Interviewer: What is the target?

Designer: It is a DUF3885 domain-containing protein from an unclassified Bartonella, possibly just one domain of it.

Interviewer: And the site?

Designer: It spans strands, helices and several loops, mixing aromatic, aliphatic and charged side chains. Everything said here about structures and binding comes from computation, not measurement.

Interviewer: The target sequence is: MKEKFQDFIAPLGVKNIPFGAFYNFPHALRFELGIGENRIKRMVSAFDRARAICNHILEMQIDEIYAVFRIIDEKRRSFNKQRFFETMLDYLNIKADDFINLGIVEMPDGFNNDDDSLCCYWYAVKLKSLEDIDGFLWFPVSAEMGFKPILLADLYIYDRKNAILIHPYDDRGMDVIAAQKQSLVRLYQDFNGWLLDYNRTKMDENFASFSD

The starting design, a 94-residue minibinder, is: MSRKKRFILVSNSGDRFTFRKRDRFLVVRLNEDDVEFYLSKDGSVADSDPEKSVSREEFDRFLKENGVGDAEYISRLIDYYLALKIFIEVLEDD

Modelled complex:
């Protein structure tokens, strides 16, 4: 089970996906999504920005692009997993059998309980078109804006062929990481105004002097 | 021997940790000036006041008093998770 997940993410150069993607990969960008305090306007701006970034960095040709989900629960429990699949069926009409089961993986180092009671259940679904991303993006960007449903999972958009991992974590922001710095240069340049200010200095040090 | 129910981590999105106990959720937000704790029935914190809010200074002092150090960012995120786990256990003693 663990080998399947590790083979799946091997292009990223890691054996597990850590929390805090921006801080745990050498080549990463962090974008500000939501603008303003009005919930509806903020949700729309967060969704629009997340969608624009995804469309820009992902190739028009859908080949090995996945929505990838981490579901954390206690070992031998299925509550969060059951809730996840109910949400996918009810809101996106995706059946549990349509998901690729990537297996059960240990928690990232330092994030388990003292008795090792937690594990990660990993699932993926292959995207048929870039428009499929829209349904998945709803969950993280709407969660704190008062819109339902709430997804009990971490969502990633993963381009396995080009080794690009996207983490739209909520209405505040989104991480984009890549195994190769070159993959992020154009995104850095074209979406510079959306880079999160708190992290701008680090990103500028990595990307600002890059020449085409 | 029966095992106590406790809050377990169910998601992390950088500055936000979501924990679950049975059908209840504890959402923790690490803001620039404070750390906010929300009790939630569905994981949403919209239209909610935090159940508890602690200044970053107080939270950092709590980390230090409980032997949770500050290091590289990777170590710091782990330190925050460990501190939140301890802090949540203290809240449950109420």
């Amino acid at each position: 089970m663990k080998e399947k997940f590790q083979d799946f993410i091997a292009p990223l150069g890691v054996k597990n996906i850590p929390f805090g993607a921006f801080y745990n990969f050498p080549h990463a960008l962090r974008f500000e999504l939501g603008i303003g305090e009005n919930r509806i306007k903020r949700m729309v701006s967060a969704f629009d920005r997340a969608r624009a970034i995804c469309n820009h960095i992902l190739e028009m040709q859908i080949d090995e692009i996945y929505a990838v989900f981490r579901i954390i629960d206690e070992k031998r429990r299925s509550f969060n997993k059951q809730r996840f699949f109910e949400t996918m069926l009810d809101y996106l009409n995706i059946k549990a059998d349509d998901f690729i089961n990537l297996g059960i993986v240990e928690m990232p180092d330092g994030f388990n309980n003292d008795d090792d009671s937690l594990c990660c259940y990993w699932y993926a679904v292959k995207l048929k078109s870039l428009e499929d991303i829209d349904g998945f993006l709803w969950f993280p960007v709407s969660a704190e804006m008062g819109f339902k449903p709430i997804l009990l999972a971490d969502l990633y958009i993963y381009d396995r062929k080009n080794a690009i991992l996207i983490h739209p974590y909520d209405d505040r922001g989104m991480d984009v990481i890549a195994a190769q710095k070159q993959s992020l240069v154009r995104l850095y340049q074209d979406f510079n105004g959306w880079l999160l200010d708190y992290n701008r200095t680090k990103m500028d040090e990595n990307f600002a002097s890059f020449s085409d | 021997m029966s095992r106590k129910k406790r809050f377990i981590l169910v998601s992390n999105s950088g500055d936000r940790f979501t924990f679950r106990k049975r059908d209840r959720f504890l959402v923790v937000r690490l803001n620039e000036d404070d750390v906010e704790f929300y009790l939630s029935k569905d994981g949403s914190v919209a239209d909610s006041d935090p159940e508890k809010s602690v200044s970053r200074e107080e939270f950092d002092r709590f980390l230090k008093e409980n032997g949770v150090g500050d290091a590289e960012y990777i170590s710091r995120l782990i330190d925050y998770y460990l501190a939140l786990k301890i802090f949540i256990e203290v809240l449950e003693d109420d």

What happens when the binder's valine 10 goes to asparagine and alanine 46 to lysine?

Designer: The variant underperforms in silico and has no reliable binding pose. Originally, Val10 in the first strand grazes target Ile72 and Asn80, while Ala46 in a loop rests against target Gly146. A long cation may fit poorly near target Arg39, but either edit could be responsible.

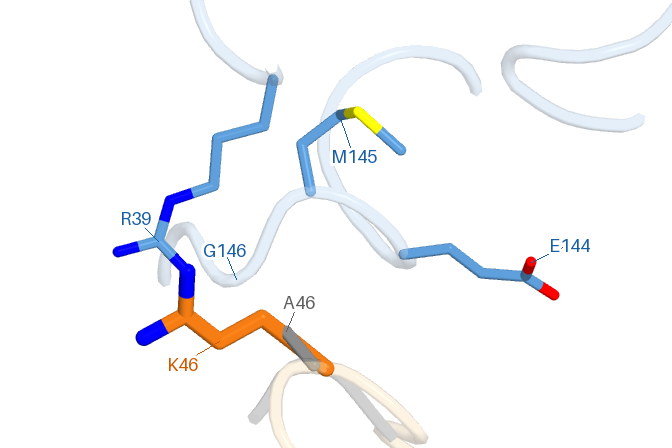
Alanine 46 to lysine is shown near target Arg39 and Gly146, with the old side chain gray, the new one orange and target residues blue. Each close-up shows one of several predicted models, with close polar atoms joined by dashes; the text follows the consensus of the predictions, so the two can differ.

Interviewer: What about leucine 9 to alanine with leucine 77 to methionine?

Designer: The modelled interface deteriorates, and the binder's placement becomes uncertain. Both leucines lie against target Phe19, and Leu77, in the second helix, also meets target Phe111. Shortening one and making the other more flexible may loosen that hydrophobic cluster.

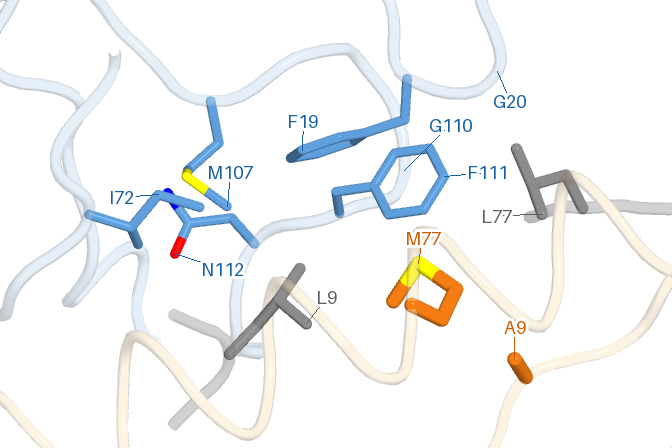
Leucine 9 to alanine and leucine 77 to methionine are overlaid on the earlier design's pose, near target Phe19 and Phe111.

Interviewer: And serine 11 to glutamine with isoleucine 78 to serine?

Designer: This variant outperforms the start in silico and becomes the current lead. Ser11 only brushes target Ile72 and Asp154, whereas the longer glutamine hydrogen-bonds to the backbone of target Ala153. Ser78 keeps isoleucine's contact with target Phe111 and adds Gly110. Both changes could contribute.

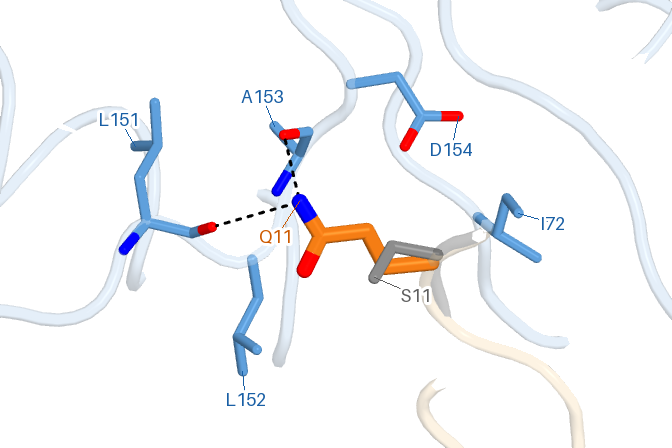
Serine 11 to glutamine is shown beside target Ala153 and Asp154.

Interviewer: How does serine 78 to valine fare with tyrosine 81 to isoleucine?

Designer: The modelled interaction gets weaker. Val78 loses serine's contacts with target Gly110 and Phe111. Ile81, on the same helix, still touches target Phe111 but lacks tyrosine's broad ring. The helix probably fits this loop less well, despite a new hydrogen bond from the binder's Asn12 backbone to target Asp154.

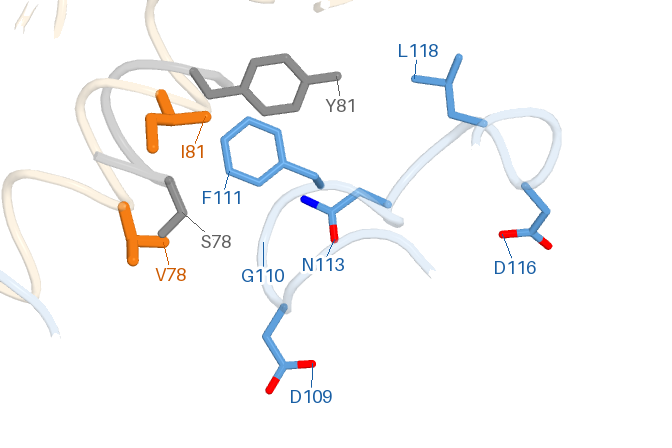
Serine 78 to valine and tyrosine 81 to isoleucine are shown by target Gly110 and Phe111.

Interviewer: What comes of leucine 9 to threonine and arginine 16 to histidine?

Designer: The modelled interface deteriorates sharply, leaving no dependable pose. In the current lead, Leu9 nestles among target Phe19, Ile72 and Phe111, and Arg16, in the second strand, forms a salt bridge with target Glu144. Threonine is smaller and more polar, and histidine is shorter and mostly neutral, so both interactions may suffer.

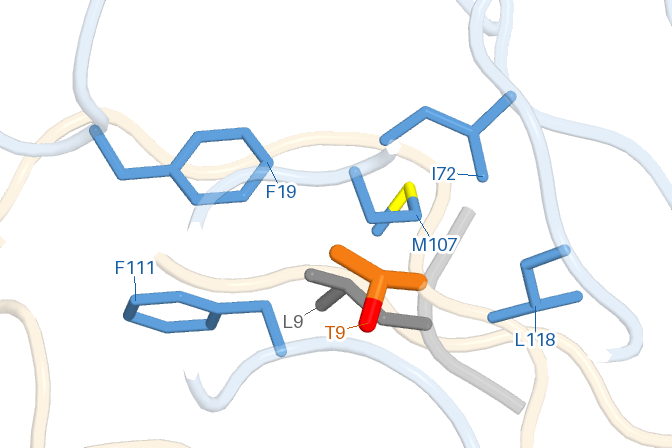
Leucine 9 to threonine is shown among target Phe19, Ile72 and Phe111.

Interviewer: Take glutamine 11 to asparagine with phenylalanine 17 to alanine.

Designer: It underperforms the current lead in silico. Asparagine, one carbon shorter, loses the hydrogen bond to target Ala153, and Ala17 gives up the ring's contact with target Phe111. The salt bridge from binder Arg20 to target Asp73 also goes. New hydrogen bonds elsewhere apparently do not compensate.

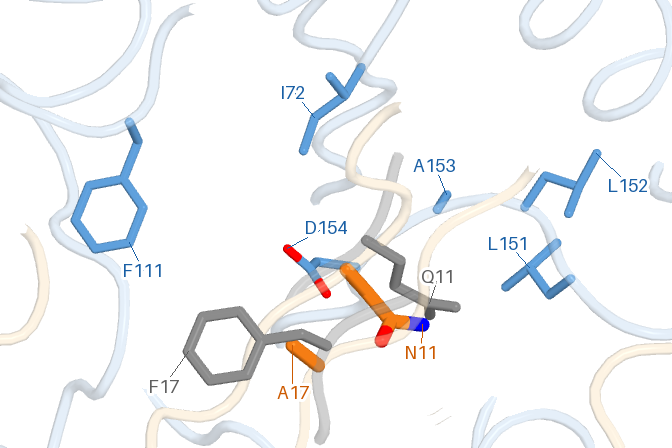
Glutamine 11 to asparagine and phenylalanine 17 to alanine are shown with target Ala153 and Phe111.

Interviewer: What about asparagine 12 to tyrosine and glycine 14 to phenylalanine?

Designer: The modelled interaction is essentially unchanged, so neither is kept. Tyr12 touches target Phe19 just as asparagine does. Phe14, in a loop, reaches target Arg30, Tyr169 and Arg172, where glycine only skims Tyr169. However, binder Ser13 loses its contact with that tyrosine, so this may be an even trade.

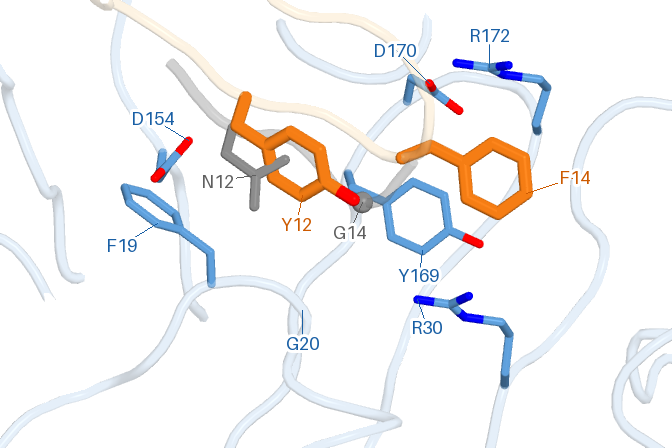
Asparagine 12 to tyrosine and glycine 14 to phenylalanine are shown near target Phe19, Tyr169 and Arg172.

Interviewer: And valine 10 to isoleucine with asparagine 31 to glutamate?

Designer: The variant holds level in silico, and the current lead stays. Ile10 turns a glancing contact with target Leu152 into a closer one, and Glu31 forms a salt bridge with target Arg172, which asparagine hardly reaches. The contacts do not explain why this brings no gain.

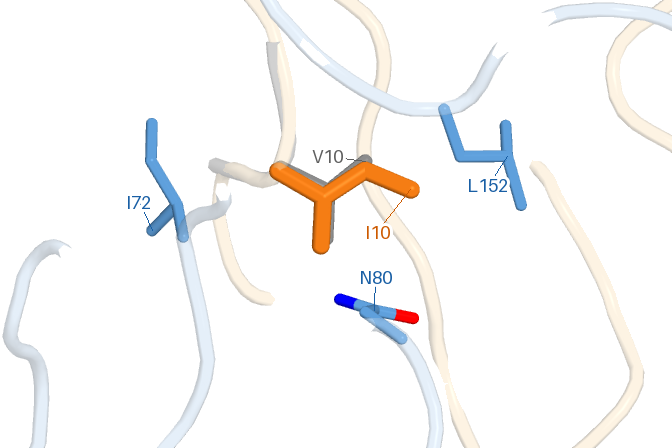
Valine 10 to isoleucine is shown beside target Ile72, Asn80 and Leu152.

Interviewer: What happens with isoleucine 8 to phenylalanine and serine 75 to valine?

Designer: The modelled interaction weakens. Phe8 keeps isoleucine's contacts with target Glu74 and Leu118 and adds Asp73, while Val75 loses the loop serine's contact with target Tyr23. That loss may matter, or the ring may suit its acidic neighbours poorly.

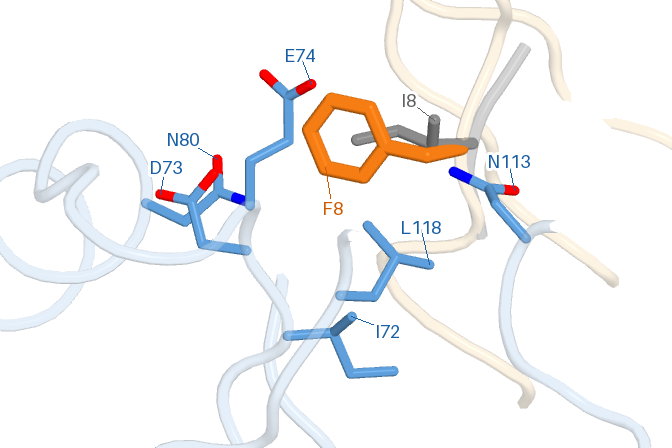
Isoleucine 8 to phenylalanine is shown by target Asp73, Glu74 and Leu118.

Interviewer: How about arginine 6 to methionine with leucine 77 to alanine?

Designer: That pair underperforms in silico. Uncharged Met6 cannot keep the loop arginine's salt bridge with target Asp115. Ala77 touches target Phe111 but no longer reaches Phe19. Either loss could outweigh the new hydrogen bond from the binder's Leu30 backbone to target Arg172.

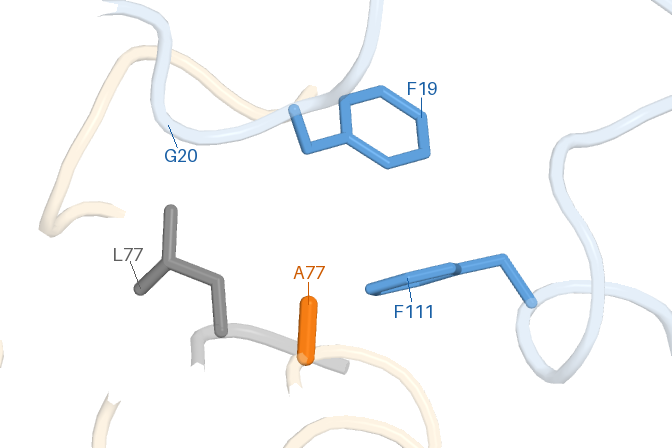
Leucine 77 to alanine is shown near target Phe19 and Phe111.

Interviewer: And glutamine 11 to glutamate with arginine 20 to alanine?

Designer: The modelled interaction gets much weaker, with no trustworthy pose. Glutamate cannot donate a hydrogen bond to the backbone of target Ala153, and it brings negative charge near target Asp154. Alanine removes the arginine that pairs with target Asp73 and leans on Phe79. Both edits plausibly hurt.

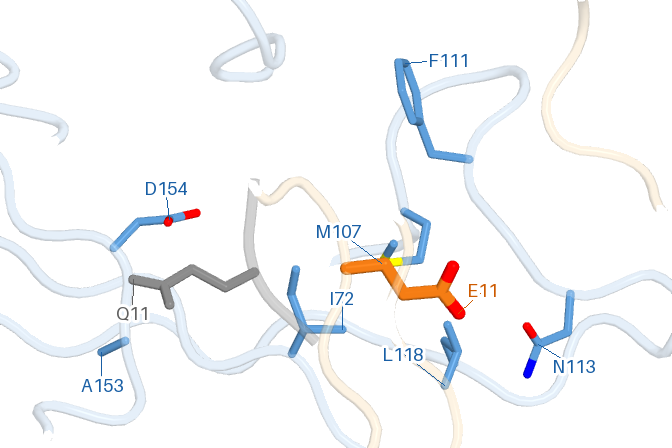
Glutamine 11 to glutamate is shown near target Ile72, Ala153 and Asp154.

Interviewer: What of glutamine 11 to serine with serine 78 to tyrosine?

Designer: The modelled interface deteriorates. Ser11 hydrogen-bonds to target Asp154 instead of Ala153, and so does the binder's Asn12 backbone. Tyr78 touches target Phe111 but loses Gly110. The results so far suggest a long, neutral donor at 11 and a small residue at 78, though neither is tested alone.

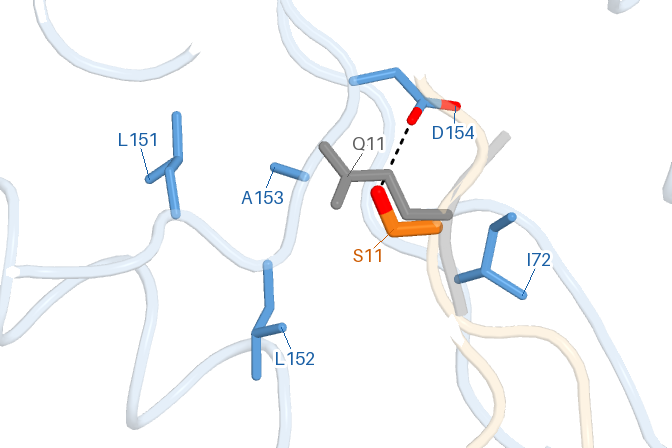
Glutamine 11 to serine is shown beside target Ala153 and Asp154.

Interviewer: What does arginine 29 to glutamate do, together with serine 44 to tryptophan?

Designer: The variant underperforms badly in silico, and its pose is unresolved. Arg29, in the third strand, pairs with target Glu144, so reversing its charge probably turns attraction into repulsion. Ser44 sits against target Ile150, where tryptophan may be too bulky.

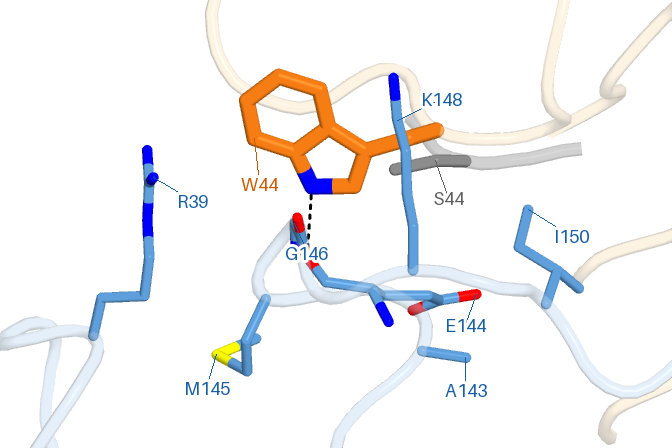
Serine 44 to tryptophan is shown near target Lys148 and Ile150.

Interviewer: And phenylalanine 25 to tyrosine with lysine 85 to arginine?

Designer: The modelled interface improves, and both edits enter the current lead. Tyr25, in the third strand, keeps the ring against target Leu152 and adds a hydrogen bond to target Arg83, something its hydroxyl makes possible. Arg85, in the second helix, trades lysine's salt bridge with target Asp116 for a hydrogen bond and close contact with target Asn113. Binder Val10 also settles against target Asn80. The credit cannot be divided.

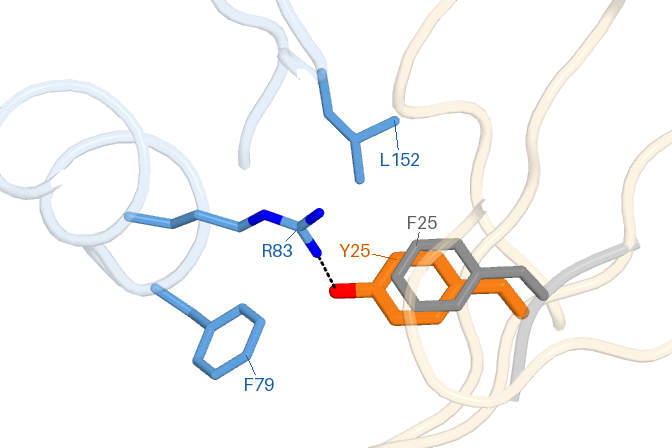
Phenylalanine 25 to tyrosine is shown with target Phe79, Arg83 and Leu152.

Interviewer: How do asparagine 12 to glutamine and arginine 29 to lysine fare?

Designer: The modelled interaction gets stronger, making this the current lead. Gln12 still touches target Phe19. Lys29 keeps the salt bridge with target Glu144 without sitting close to the positive target Arg172, although binder Arg16 now does. Elsewhere, binder Arg6 gains contact with target Asn113 and a hydrogen bond to Ser117, while binder Leu9 leaves target Phe111. The benefit may be indirect.

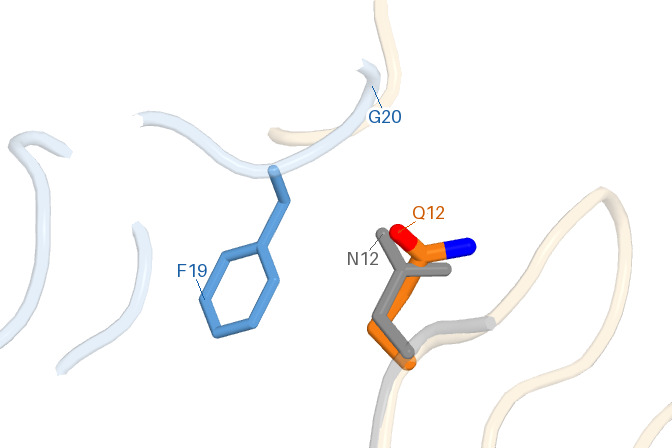
Asparagine 12 to glutamine is shown beside target Phe19 and Gly20.

Interviewer: What about lysine 29 to arginine with glutamate 89 to lysine?

Designer: There is no clear change in silico, so the current lead stands. Arg29 pairs with target Glu144 and again approaches Arg172, while binder position 89 makes no lasting contact either way. Binder Leu9 regains target Phe111, Leu77 loses it, and Arg6 loses its new contacts. The tie cautions against crediting lysine alone for the previous gain.

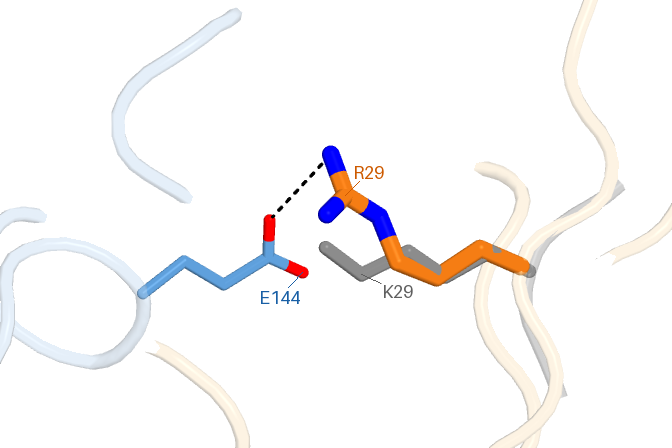
Lysine 29 to arginine is shown with target Glu144.

Interviewer: And tyrosine 80 to valine with leucine 82 to lysine?

Designer: The modelled interface is about as good as before, and the edits are dropped. Binder position 80 has no persistent target contact with either residue. Lys82 reaches target Gly110, unlike leucine, but binder Arg6 loses target Asn113 and Ser117. These helix positions seem tolerant.

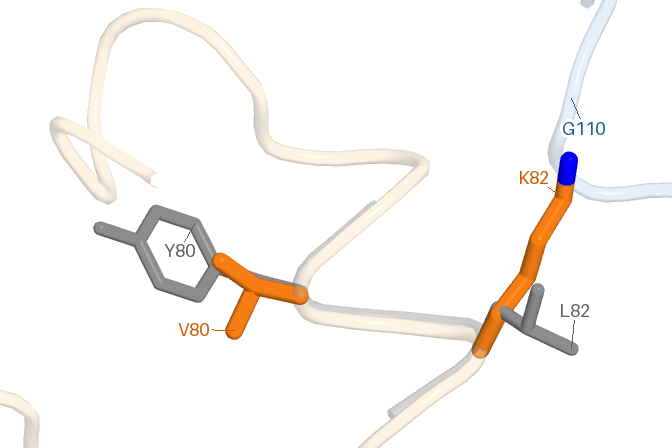
Tyrosine 80 to valine and leucine 82 to lysine are shown with target Gly110.

Interviewer: What happens with alanine 46 to tyrosine and aspartate 47 to glutamine?

Designer: The modelled interaction stays much the same, so neither is adopted. Tyr46 lies against target Arg39, Met145 and Gly146, which alanine only grazes, while neutral Gln47 forfeits the salt bridge with target Arg39. The gain and loss may cancel.

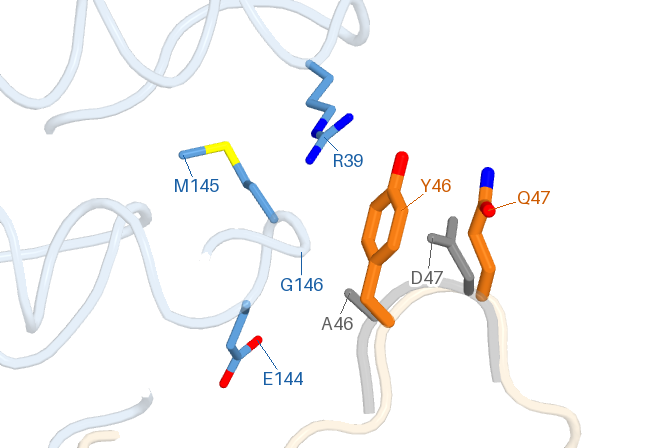
Alanine 46 to tyrosine and aspartate 47 to glutamine are shown near target Arg39, Met145 and Gly146.

Interviewer: Which design is best overall?

Designer: It is the one carrying Gln11, Gln12, Tyr25, Lys29, Ser78 and Arg85. It far outperforms the start in silico, and its interface is predicted with confidence.

Its sequence is: MSRKKRFILVQQSGDRFTFRKRDRYLVVKLNEDDVEFYLSKDGSVADSDPEKSVSREEFDRFLKENGVGDAEYISRLSDYYLALRIFIEVLEDD

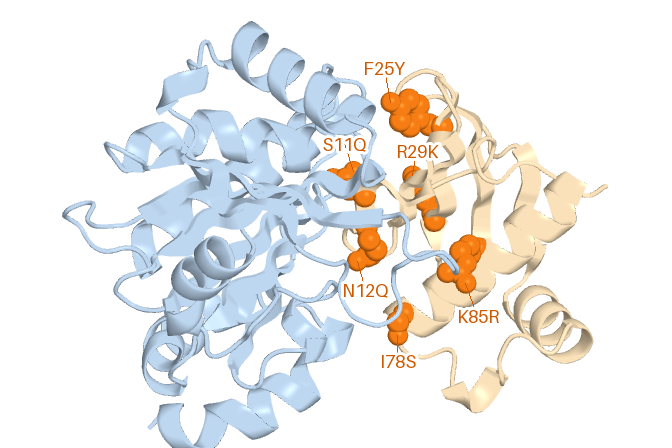
The final complex is shown with the target pale blue, the binder pale orange and side chains that differ from the start as orange spheres.

Interviewer: So what does this target want from a binder?

Designer: Because the edits come in pairs, single-position preferences are inferences. The predictions favor leucines at binder positions 9 and 77 and tyrosine at 81, covering target Ile72, Phe19 and Phe111, with a small serine at 78 beside target Gly110.

They also favor positive side chains facing the target's acids: Arg6 to Asp115, Arg20 to Asp73, Arg85 to Asp114, and Arg16 plus lysine or arginine at 29 to Glu144. Hydrogen bonds complete the fit, from binder Gln11 to the target's Ala153 backbone and from binder Tyr25 to target Arg83.

The predictions argue against shrinking those leucines, removing or reversing those charges, shortening or acidifying position 11, and placing a large ring at 44 or 78. Extra contacts alone are not enough to strengthen predicted binding; they pay off most clearly here when the main hydrophobic contacts and charge pairs are preserved.